The target is a riboflavin kinase, or possibly one domain of it, from an unclassified Candidatus Bathyarchaeota archaeon. Its site combines hydrophobic side chains from helices and strands with loops bearing aromatic, proline and polar residues.

Target sequence: MREELRTNLLVVRGKVFTGSGEGGKFVRLLWFRRQVKEKLNFDPYPGTLNLFLEDEDAQSLMDLYGEGLGFKIKPKDGFCSGRLYRALIADAVHGAVIKPCIPNYPRNILEIIAPVHLRSFINLRDGDVVEVKIWFR

The binder is a 119-residue nanobody, with this starting sequence: DVQLVESGGGLVQAGGSLRLSCAASGFTFNDYYMYWGRQAPGKGREWVSGVNADGSLTAYASSVKGRFTISRDNAKNTLYLQMNNLKPEDTALYYCARYNDGGFLDSYWGQGTQVTVSS

This is the structural model for those sequences.
């Protein structure tokens, strides 16, 4: 039935790019790690995999981000709130997309956390195309 | 202190062109994804265009694709937006922003430069 298929699975593809490294510092924060463990039941590797999306995939994500789905992350003072969405990276690693609730968040960026260092685990380099399945529920 | 200073805005007739610049200081410009956003009167903020740290990847909102070109000069710590074939609906306060990857921290923004397109 339609209701049992409402998990809103989206498949996107993006090119790996190198960020500033600030993602690793953020993912080390105990209040964030605790919420990831509580809600998604994994301990994230302290870093993010960053993907640069084509316009069509970016738009599809923006449509779904606005529906209030996923797991809300309650911030500590000074940080914005955000959401997590379960993800399967390269059909190989379960992890999550992180989406900060900040004004005009860049629509073409997808940030991913996982229990392993994804670049090493699945041998990714900048420019490589990665497929990600994302569940909006 | 992180500083982003936009310039190049102004009043232009529809069909015209403007080139925006954003001078960055107080951080290692070459490490960051940078972007332009805009806010029209009575509307929310809209992402316009972004570019990754080394400039090799660019992206555009569908409303500006084909008309606007983002670029960066990492030697000069400067972000650019070339805006061609401007339309009245492009009227907005344009601001440059430094994206803080991996965090739930807000972006750093400049004060903006006004672009007004008359018909």
């Amino acid at each position: 039935m339609r209701e049992e298929l409402r998990t809103n699975l989206l498949v996107v593809r993006g090119k790996v790019f190198t960020g500033s490294g600030e993602g690793g510092k953020f993912v080390r924060l105990l209040w964030f790690r605790r919420q990831v463990k509580e809600k998604l039941n994994f301990d994230p590797y302290p870093g993010t995999l960053n993907l640069f999306l084509e316009d069509e995939d970016a738009q599809s994500l923006m449509d779904l981000y606005g529906e209030g789905l996923g797991f809300k992350i309650k911030p500590k003072d000074g940080f914005c709130s955000g959401r997590l969405y379960r993800a399967l990276i390269a059909d190989a690693v379960h992890g999550a997309v992180i989406k900060p609730c900040i004004p005009n968040y860049p629509r073409n960026i997808l940030e991913i956390i996982a229990p392993v260092h994804l670049r090493s685990f699945i041998n990714l380099r900048d420019g490589d195309v990665v497929e990600v399945k994302i569940w909006f529920r | 202190d992180v500083q982003l200073v936009e310039s190049g805005g102004g009043l232009v007739q529809a069909g015209g062109s403007l080139r925006l610049s954003c001078a960055a200081s107080g951080f290692t410009f070459n490490d960051y994804y940078m972007y332009w956003g805009r806010q029209a009167p009575g509307k929310g903020r809209e992402w316009v265009s972004g570019v990754n740290a080394d400039g090799s990847l660019t992206a555009y909102a569908s409303s500006v694709k084909g008309r606007f070109t983002i670029s960066r000069d990492n030697a000069k710590n400067t972000l650019y937006l070339q805006m061609n074939n401007l339309k009245p609906e492009d009227t907005a306060l344009y601001y440059c922003a430094r994206y803080n990857d991996g965090g739930f921290l807000d972006s750093y923004w400049g004060q903006g430069t006004q672009v007004t397109v008359s018909s």

All structures and effects on binding described here are computed, not measured. Numbering is sequential along each chain and follows no antibody scheme. Each candidate is built on, and compared with, the best design so far, called the template.

## Candidate 1: Asp101Arg + Phe104Val

Both edits lie in CDR3, the binder's third binding loop. Asp101 hydrogen-bonds to target Ser20 and Gly23 but sits near the like-charged Glu111, while Phe104 nestles among target Phe26, Phe32, Ile73, Ile98 and Pro100. The prediction is that this variant will lose much of its affinity.

No reliable bound arrangement emerges. Valine probably underfills the hydrophobic pocket, and arginine may disturb the hydrogen bonds, but their effects cannot be separated.

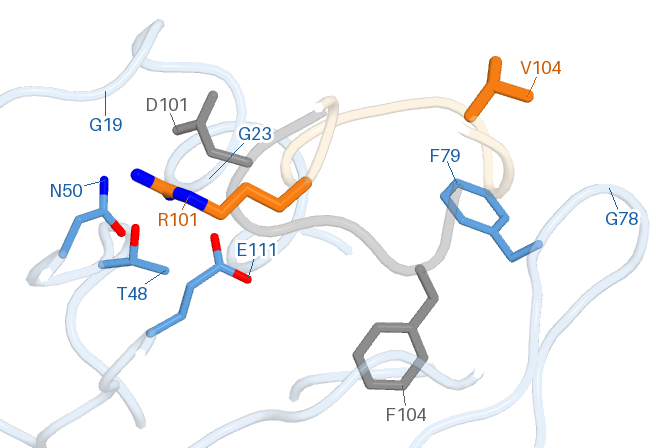
Asp101Arg + Phe104Val is laid onto the template's pose near target Gly19, Gly23, Phe79 and Glu111, with old side chains gray, new ones orange and target residues blue. Each close-up shows one of several predicted models, with close polar atoms joined by dashes; some don't hold up in repeat predictions, and the text doesn't count them.

## Candidate 2: Tyr35Asp

Binder Tyr35, in CDR1, rests against target Pro106. If Tyr35Asp is introduced, the computed verdict for binding is severe impairment.

The variant cannot be placed with confidence. Aromatic rings stack well on proline, whereas a short carboxylate likely gives up that contact and is costly to bury.

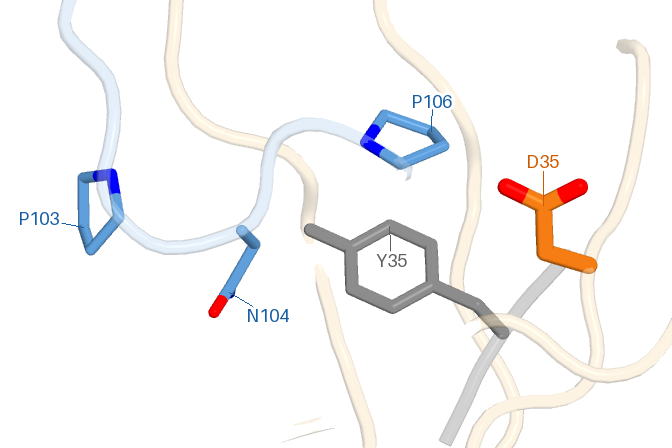
Tyr35Asp is shown with target Pro103, Asn104 and Pro106.

## Candidate 3: Gly103Ile + Ser107Asn

In CDR3, Gly103 only grazes target Phe26, and Ser107 only grazes target Ile102. Introducing Gly103Ile + Ser107Asn raises predicted affinity, and both edits enter the template.

Ile103 now lies against target Glu22 and Phe26, while Asn107 makes only glancing contacts. Binder Asp101 gains contact with target Glu22 but loses its backbone bond to Gly23, and binder Asn52 leaves target Phe52. The added isoleucine surface is a plausible cause, though neither edit is tested alone.

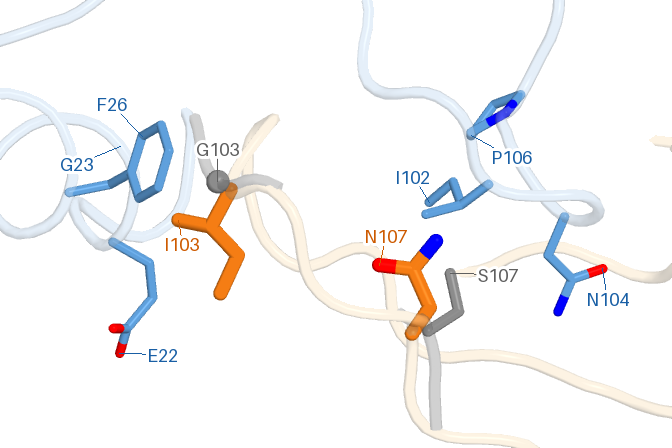
Gly103Ile + Ser107Asn is shown with target Glu22, Phe26, Ile102, Asn104 and Pro106.

## Candidate 4: Leu57Ile

Leu57, in CDR2, leans on target Phe52. Our model estimates that Leu57Ile diminishes binding, so leucine stays.

There is no trustworthy structure to explain why. The two residues are isomers, which points to shape: branching next to the backbone may fit the target's ring less well.

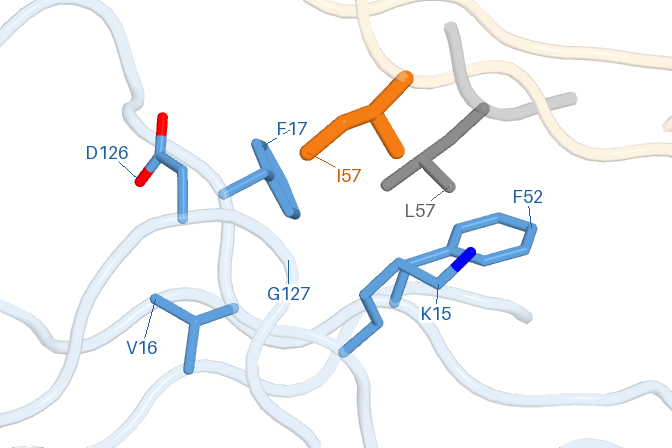
Leu57Ile is shown with target Lys15, Phe17 and Phe52.

## Candidate 5: Tyr99Ile + Phe104Ile

In CDR3, Tyr99 contacts target Tyr105, Pro106 and Ile109 and hydrogen-bonds to Glu111, while binder Phe104 fills its pocket. For the Tyr99Ile + Phe104Ile variant, the modelled interface binds far worse.

Its geometry is uncertain. Isoleucine is hydrophobic but smaller than either ring and cannot replace the tyrosine hydroxyl, so hydrophobicity alone seems insufficient at one or both positions.

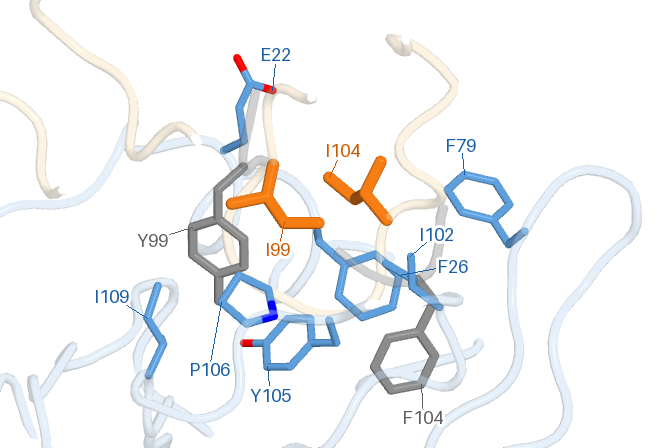
Tyr99Ile + Phe104Ile is shown with target Phe26, Phe79, Tyr105, Pro106 and Ile109.

## Candidate 6: Phe104Trp + Asp106Asn

Besides filling the pocket, binder Phe104 makes a backbone hydrogen bond with target Cys80. Its CDR3 neighbor Asp106 merely brushes target Ile102, Pro103 and Asn104. Against the template, Phe104Trp + Asp106Asn is predicted to be about equivalent, and it is not carried forward.

Trp104 keeps the backbone bond and most pocket contacts, though not target Ile98, and Asn106 remains peripheral. The pocket appears to accept a larger aromatic ring.

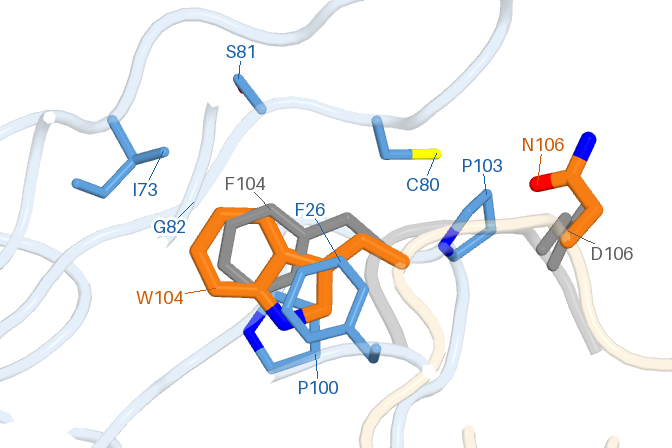
Phe104Trp + Asp106Asn is shown with target Phe26, Ile73, Cys80, Pro100 and Pro103.

## Candidate 7: Tyr35Arg + Leu57Arg

In the current template, Tyr35 hydrogen-bonds to target Asn104 as well as touching Pro106, and binder Leu57 meets target Phe52. The double arginine variant is expected to lose a great deal of affinity.

No dependable pose is found. Flexible, charged side chains probably suit these largely nonpolar partners poorly, although either edit could account for the loss.

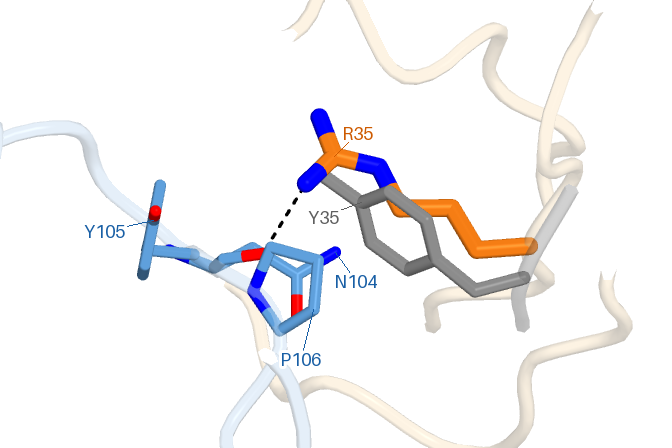
Tyr35Arg is shown with target Asn104, Tyr105 and Pro106.

## Candidate 8: Tyr35Ile + Tyr99Val

Binder Tyr35 and Tyr99 both touch target Pro106, and they hydrogen-bond to target Asn104 and Glu111, respectively. If Tyr35Ile + Tyr99Val is introduced, the predicted verdict is a large impairment.

The new contacts cannot be assigned. Smaller branched residues presumably leave the proline poorly covered, and neither side chain can form a hydrogen bond.

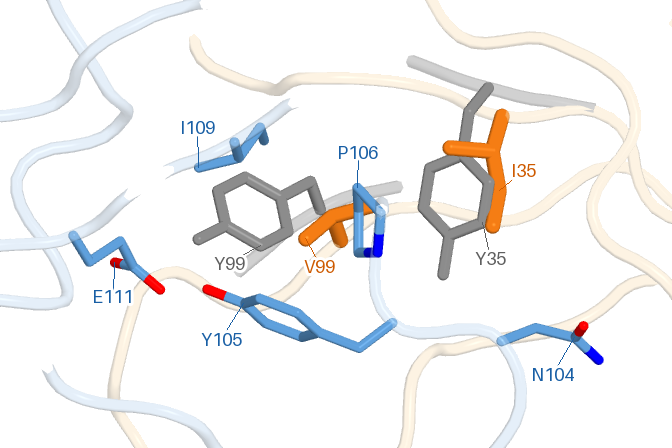
Tyr35Ile + Tyr99Val is shown with target Asn104, Tyr105, Pro106, Ile109 and Glu111.

## Candidate 9: Ala59Tyr

The small Ala59 of CDR2 sits against target Phe52 and Asn108. Introducing Ala59Tyr lowers computed affinity.

The binder's placement becomes uncertain. A long, rigid phenol may simply be too much for the space around the original methyl group.

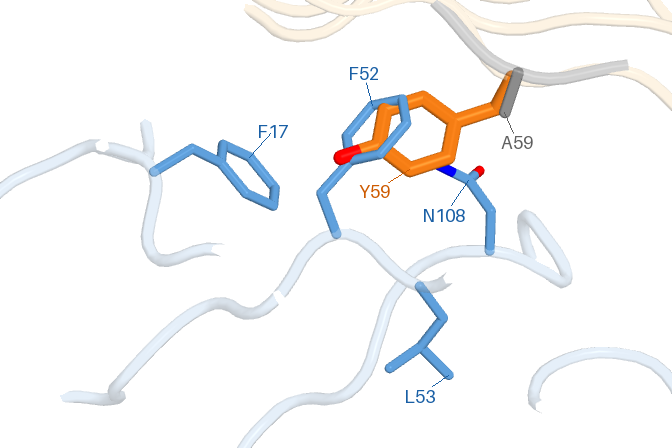
Ala59Tyr is laid onto the template's pose beside target Phe17, Phe52, Leu53 and Asn108.

## Candidate 10: Leu57Glu + Gly102Ser

Binder Leu57 contacts target Phe52, while Gly102 in CDR3 skims target Ile98, Pro100 and Glu111. Our model estimates that Leu57Glu + Gly102Ser weakens binding.

Glu57 nevertheless keeps the Phe52 contact and forms a salt bridge with target Lys15. Ser102 lightly touches target Glu22 and Gly23, and binder Tyr99 and Ile103 lose packing against target Glu111 and Glu22, respectively. The salt bridge may not repay the cost of stripping water from glutamate, or serine may unsettle CDR3.

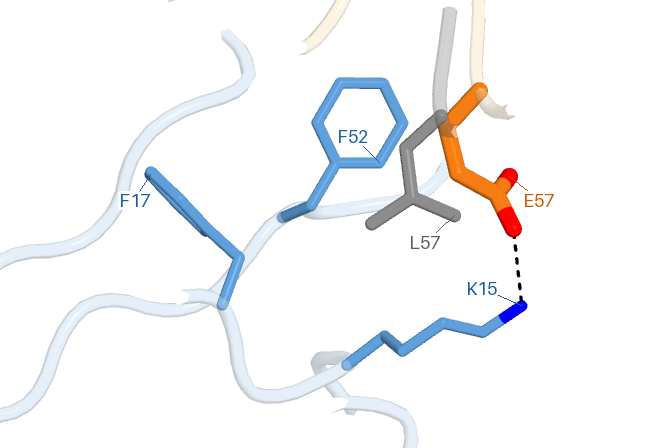
Leu57Glu is shown with target Lys15, Phe17 and Phe52.

## Candidate 11: Ala59Leu

Binder Ala59, beside target Phe52 and Asn108, now becomes leucine. For this variant, the modelled interface binds about the same, and the template keeps alanine.

Leu59 retains target Phe52 and trades Asn108 for Phe17. Binder Tyr33 leaves target Phe52 and Ile109 for Gly19 and Ser20. Some extra bulk thus seems tolerable, with gains and losses roughly cancelling.

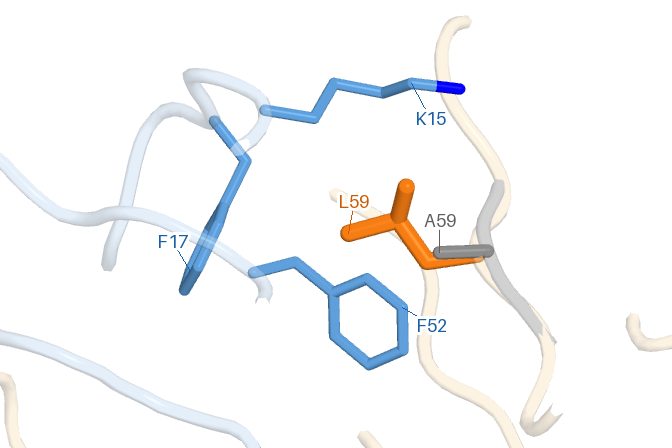
Ala59Leu is shown near target Lys15, Phe17 and Phe52, with the old binder laid onto the new pose.

## Candidate 12: Tyr35Asn + Asn107Thr

Binder Tyr35 engages target Asn104 and Pro106, which binder Asn107 scarcely reaches. Against the template, Tyr35Asn + Asn107Thr is predicted to be weaker.

No clear bound structure results. Asparagine can hydrogen-bond but lacks tyrosine's reach and ring, a likely problem given the other replacements at position 35, though threonine may contribute.

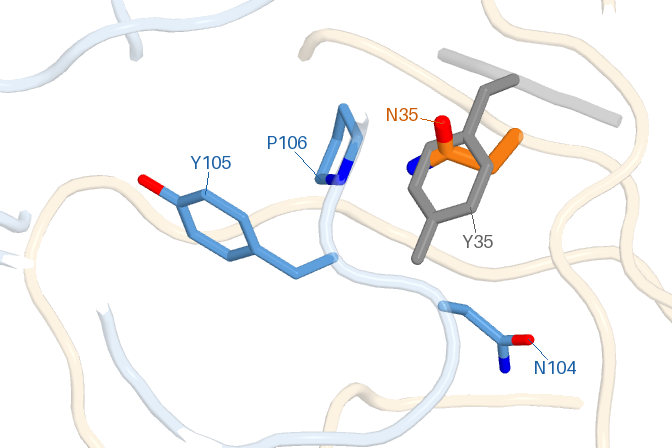
Tyr35Asn is shown with target Asn104, Tyr105 and Pro106.

## Candidate 13: Leu105Asp

Leu105, in CDR3, lies against target Phe79. The prediction is that the Leu105Asp variant will suffer a large loss of affinity.

The complex cannot be modelled reliably. Aspartate probably removes a hydrophobic contact and puts a charge beside the pocket holding binder Phe104. Even a residue with few partners can be sensitive to replacement.

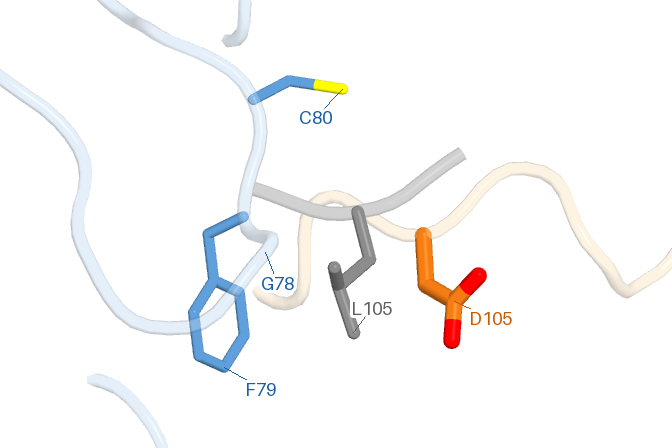
Leu105Asp is shown with target Gly78, Phe79 and Cys80.

## Candidate 14: Leu57Met

In the template, Leu57 of CDR2 rests only on target Phe52. If Leu57Met is introduced, the computed verdict is improvement, and methionine joins the template.

Met57 spans target Lys15, Phe17 and Phe52, and the backbone of binder Ser62 gains a hydrogen bond to target Asp55. An unbranched, flexible, uncharged side chain seems to follow this surface better than leucine or isoleucine.

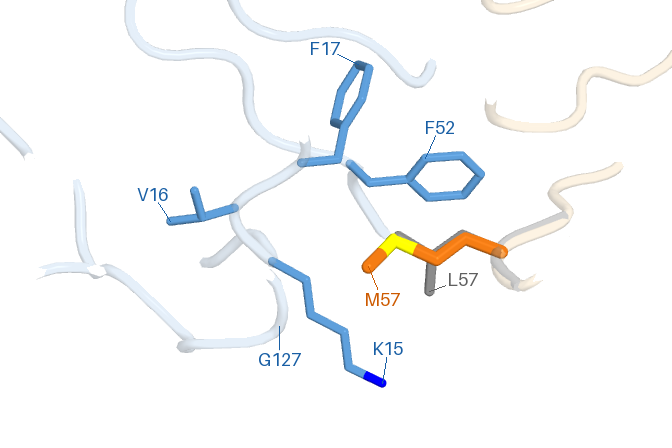
Leu57Met is shown with target Lys15, Val16, Phe17, Phe52 and Gly127.

## Candidate 15: Tyr32Ser + Ile103Arg

Tyr32 in CDR1 touches target Ser20, and Ile103 in CDR3 touches target Glu22 and Phe26. Introducing Tyr32Ser + Ile103Arg lowers predicted affinity.

Ser32 has no lasting contact with the target. Arg103 keeps target Glu22, without a salt bridge, and loses Phe26, while binder Met57 loses target Phe17. Reduced packing probably outweighs a new salt bridge between binder Lys65 and target Asp55.

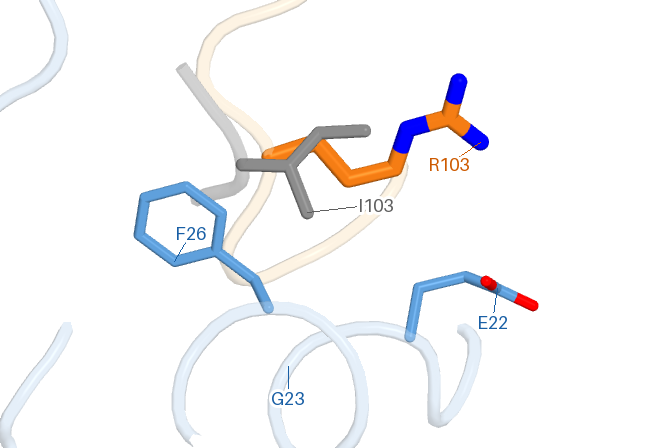
Ile103Arg is shown with target Glu22, Gly23 and Phe26.

## Candidate 16: Tyr99Trp

Binder Tyr99 sits among target Tyr105, Pro106 and Ile109 and hydrogen-bonds to Glu111. Our model estimates that Tyr99Trp boosts binding, so the edit is kept.

Trp99 gives up that hydrogen bond and target Tyr105, but reaches Phe17 and Asn50 while still touching Pro106, Ile109 and Glu111. Binder Ile103 shifts from target Phe26 to Phe79. The broader indole surface appears to be worth more here than the hydroxyl.

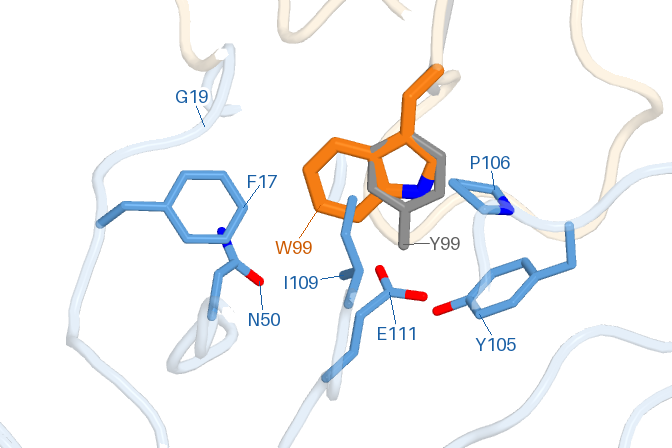
Tyr99Trp is shown with target Phe17, Asn50, Tyr105, Pro106, Ile109 and Glu111.

## What the target wants

The best design is candidate 16, which carries Leu57Met + Tyr99Trp + Gly103Ile + Ser107Asn. It is predicted to bind far better than the start, with a confidently modelled interface.

Its sequence: DVQLVESGGGLVQAGGSLRLSCAASGFTFNDYYMYWGRQAPGKGREWVSGVNADGSMTAYASSVKGRFTISRDNAKNTLYLQMNNLKPEDTALYYCARWNDGIFLDNYWGQGTQVTVSS

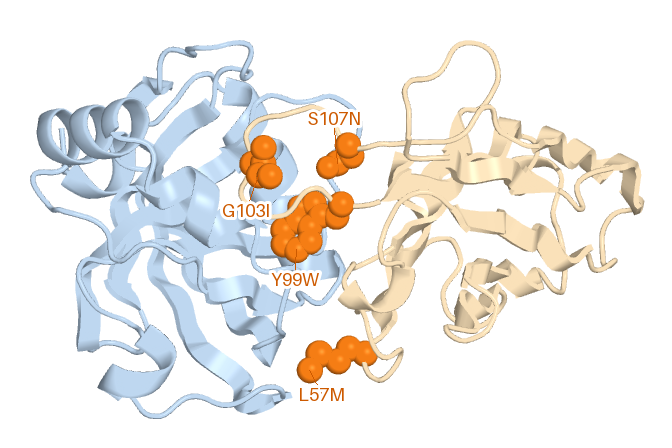
The whole complex is shown with the target pale blue, the binder pale orange and side chains that differ from the start as orange spheres.

The predictions favor a hydrophobic CDR3 with large aromatic anchors. Binder position 104 suits phenylalanine, or apparently tryptophan, in the pocket lined by target Phe26, Phe32 and Ile73. Position 99 does best with tryptophan, which bridges target Phe17 and Pro106. Leucine is favored at 105 against target Phe79, as is isoleucine at 103, although its benefit is seen only together with Ser107Asn. Binder Asp101 supplies hydrogen bonds around target Ser20, but is never edited alone.

Outside CDR3, the predictions favor tyrosine at binder position 35 against target Asn104 and Pro106, and methionine at 57 across target Lys15, Phe17 and Phe52. At binder position 59, alanine suffices and leucine is tolerated.

They disfavor replacing binder Tyr35, shrinking the aromatic anchors to branched aliphatic residues, and placing isoleucine at 57 or tyrosine at 59. They also disfavor putting charge in place of hydrophobic packing, even where the target offers an opposite charge nearby.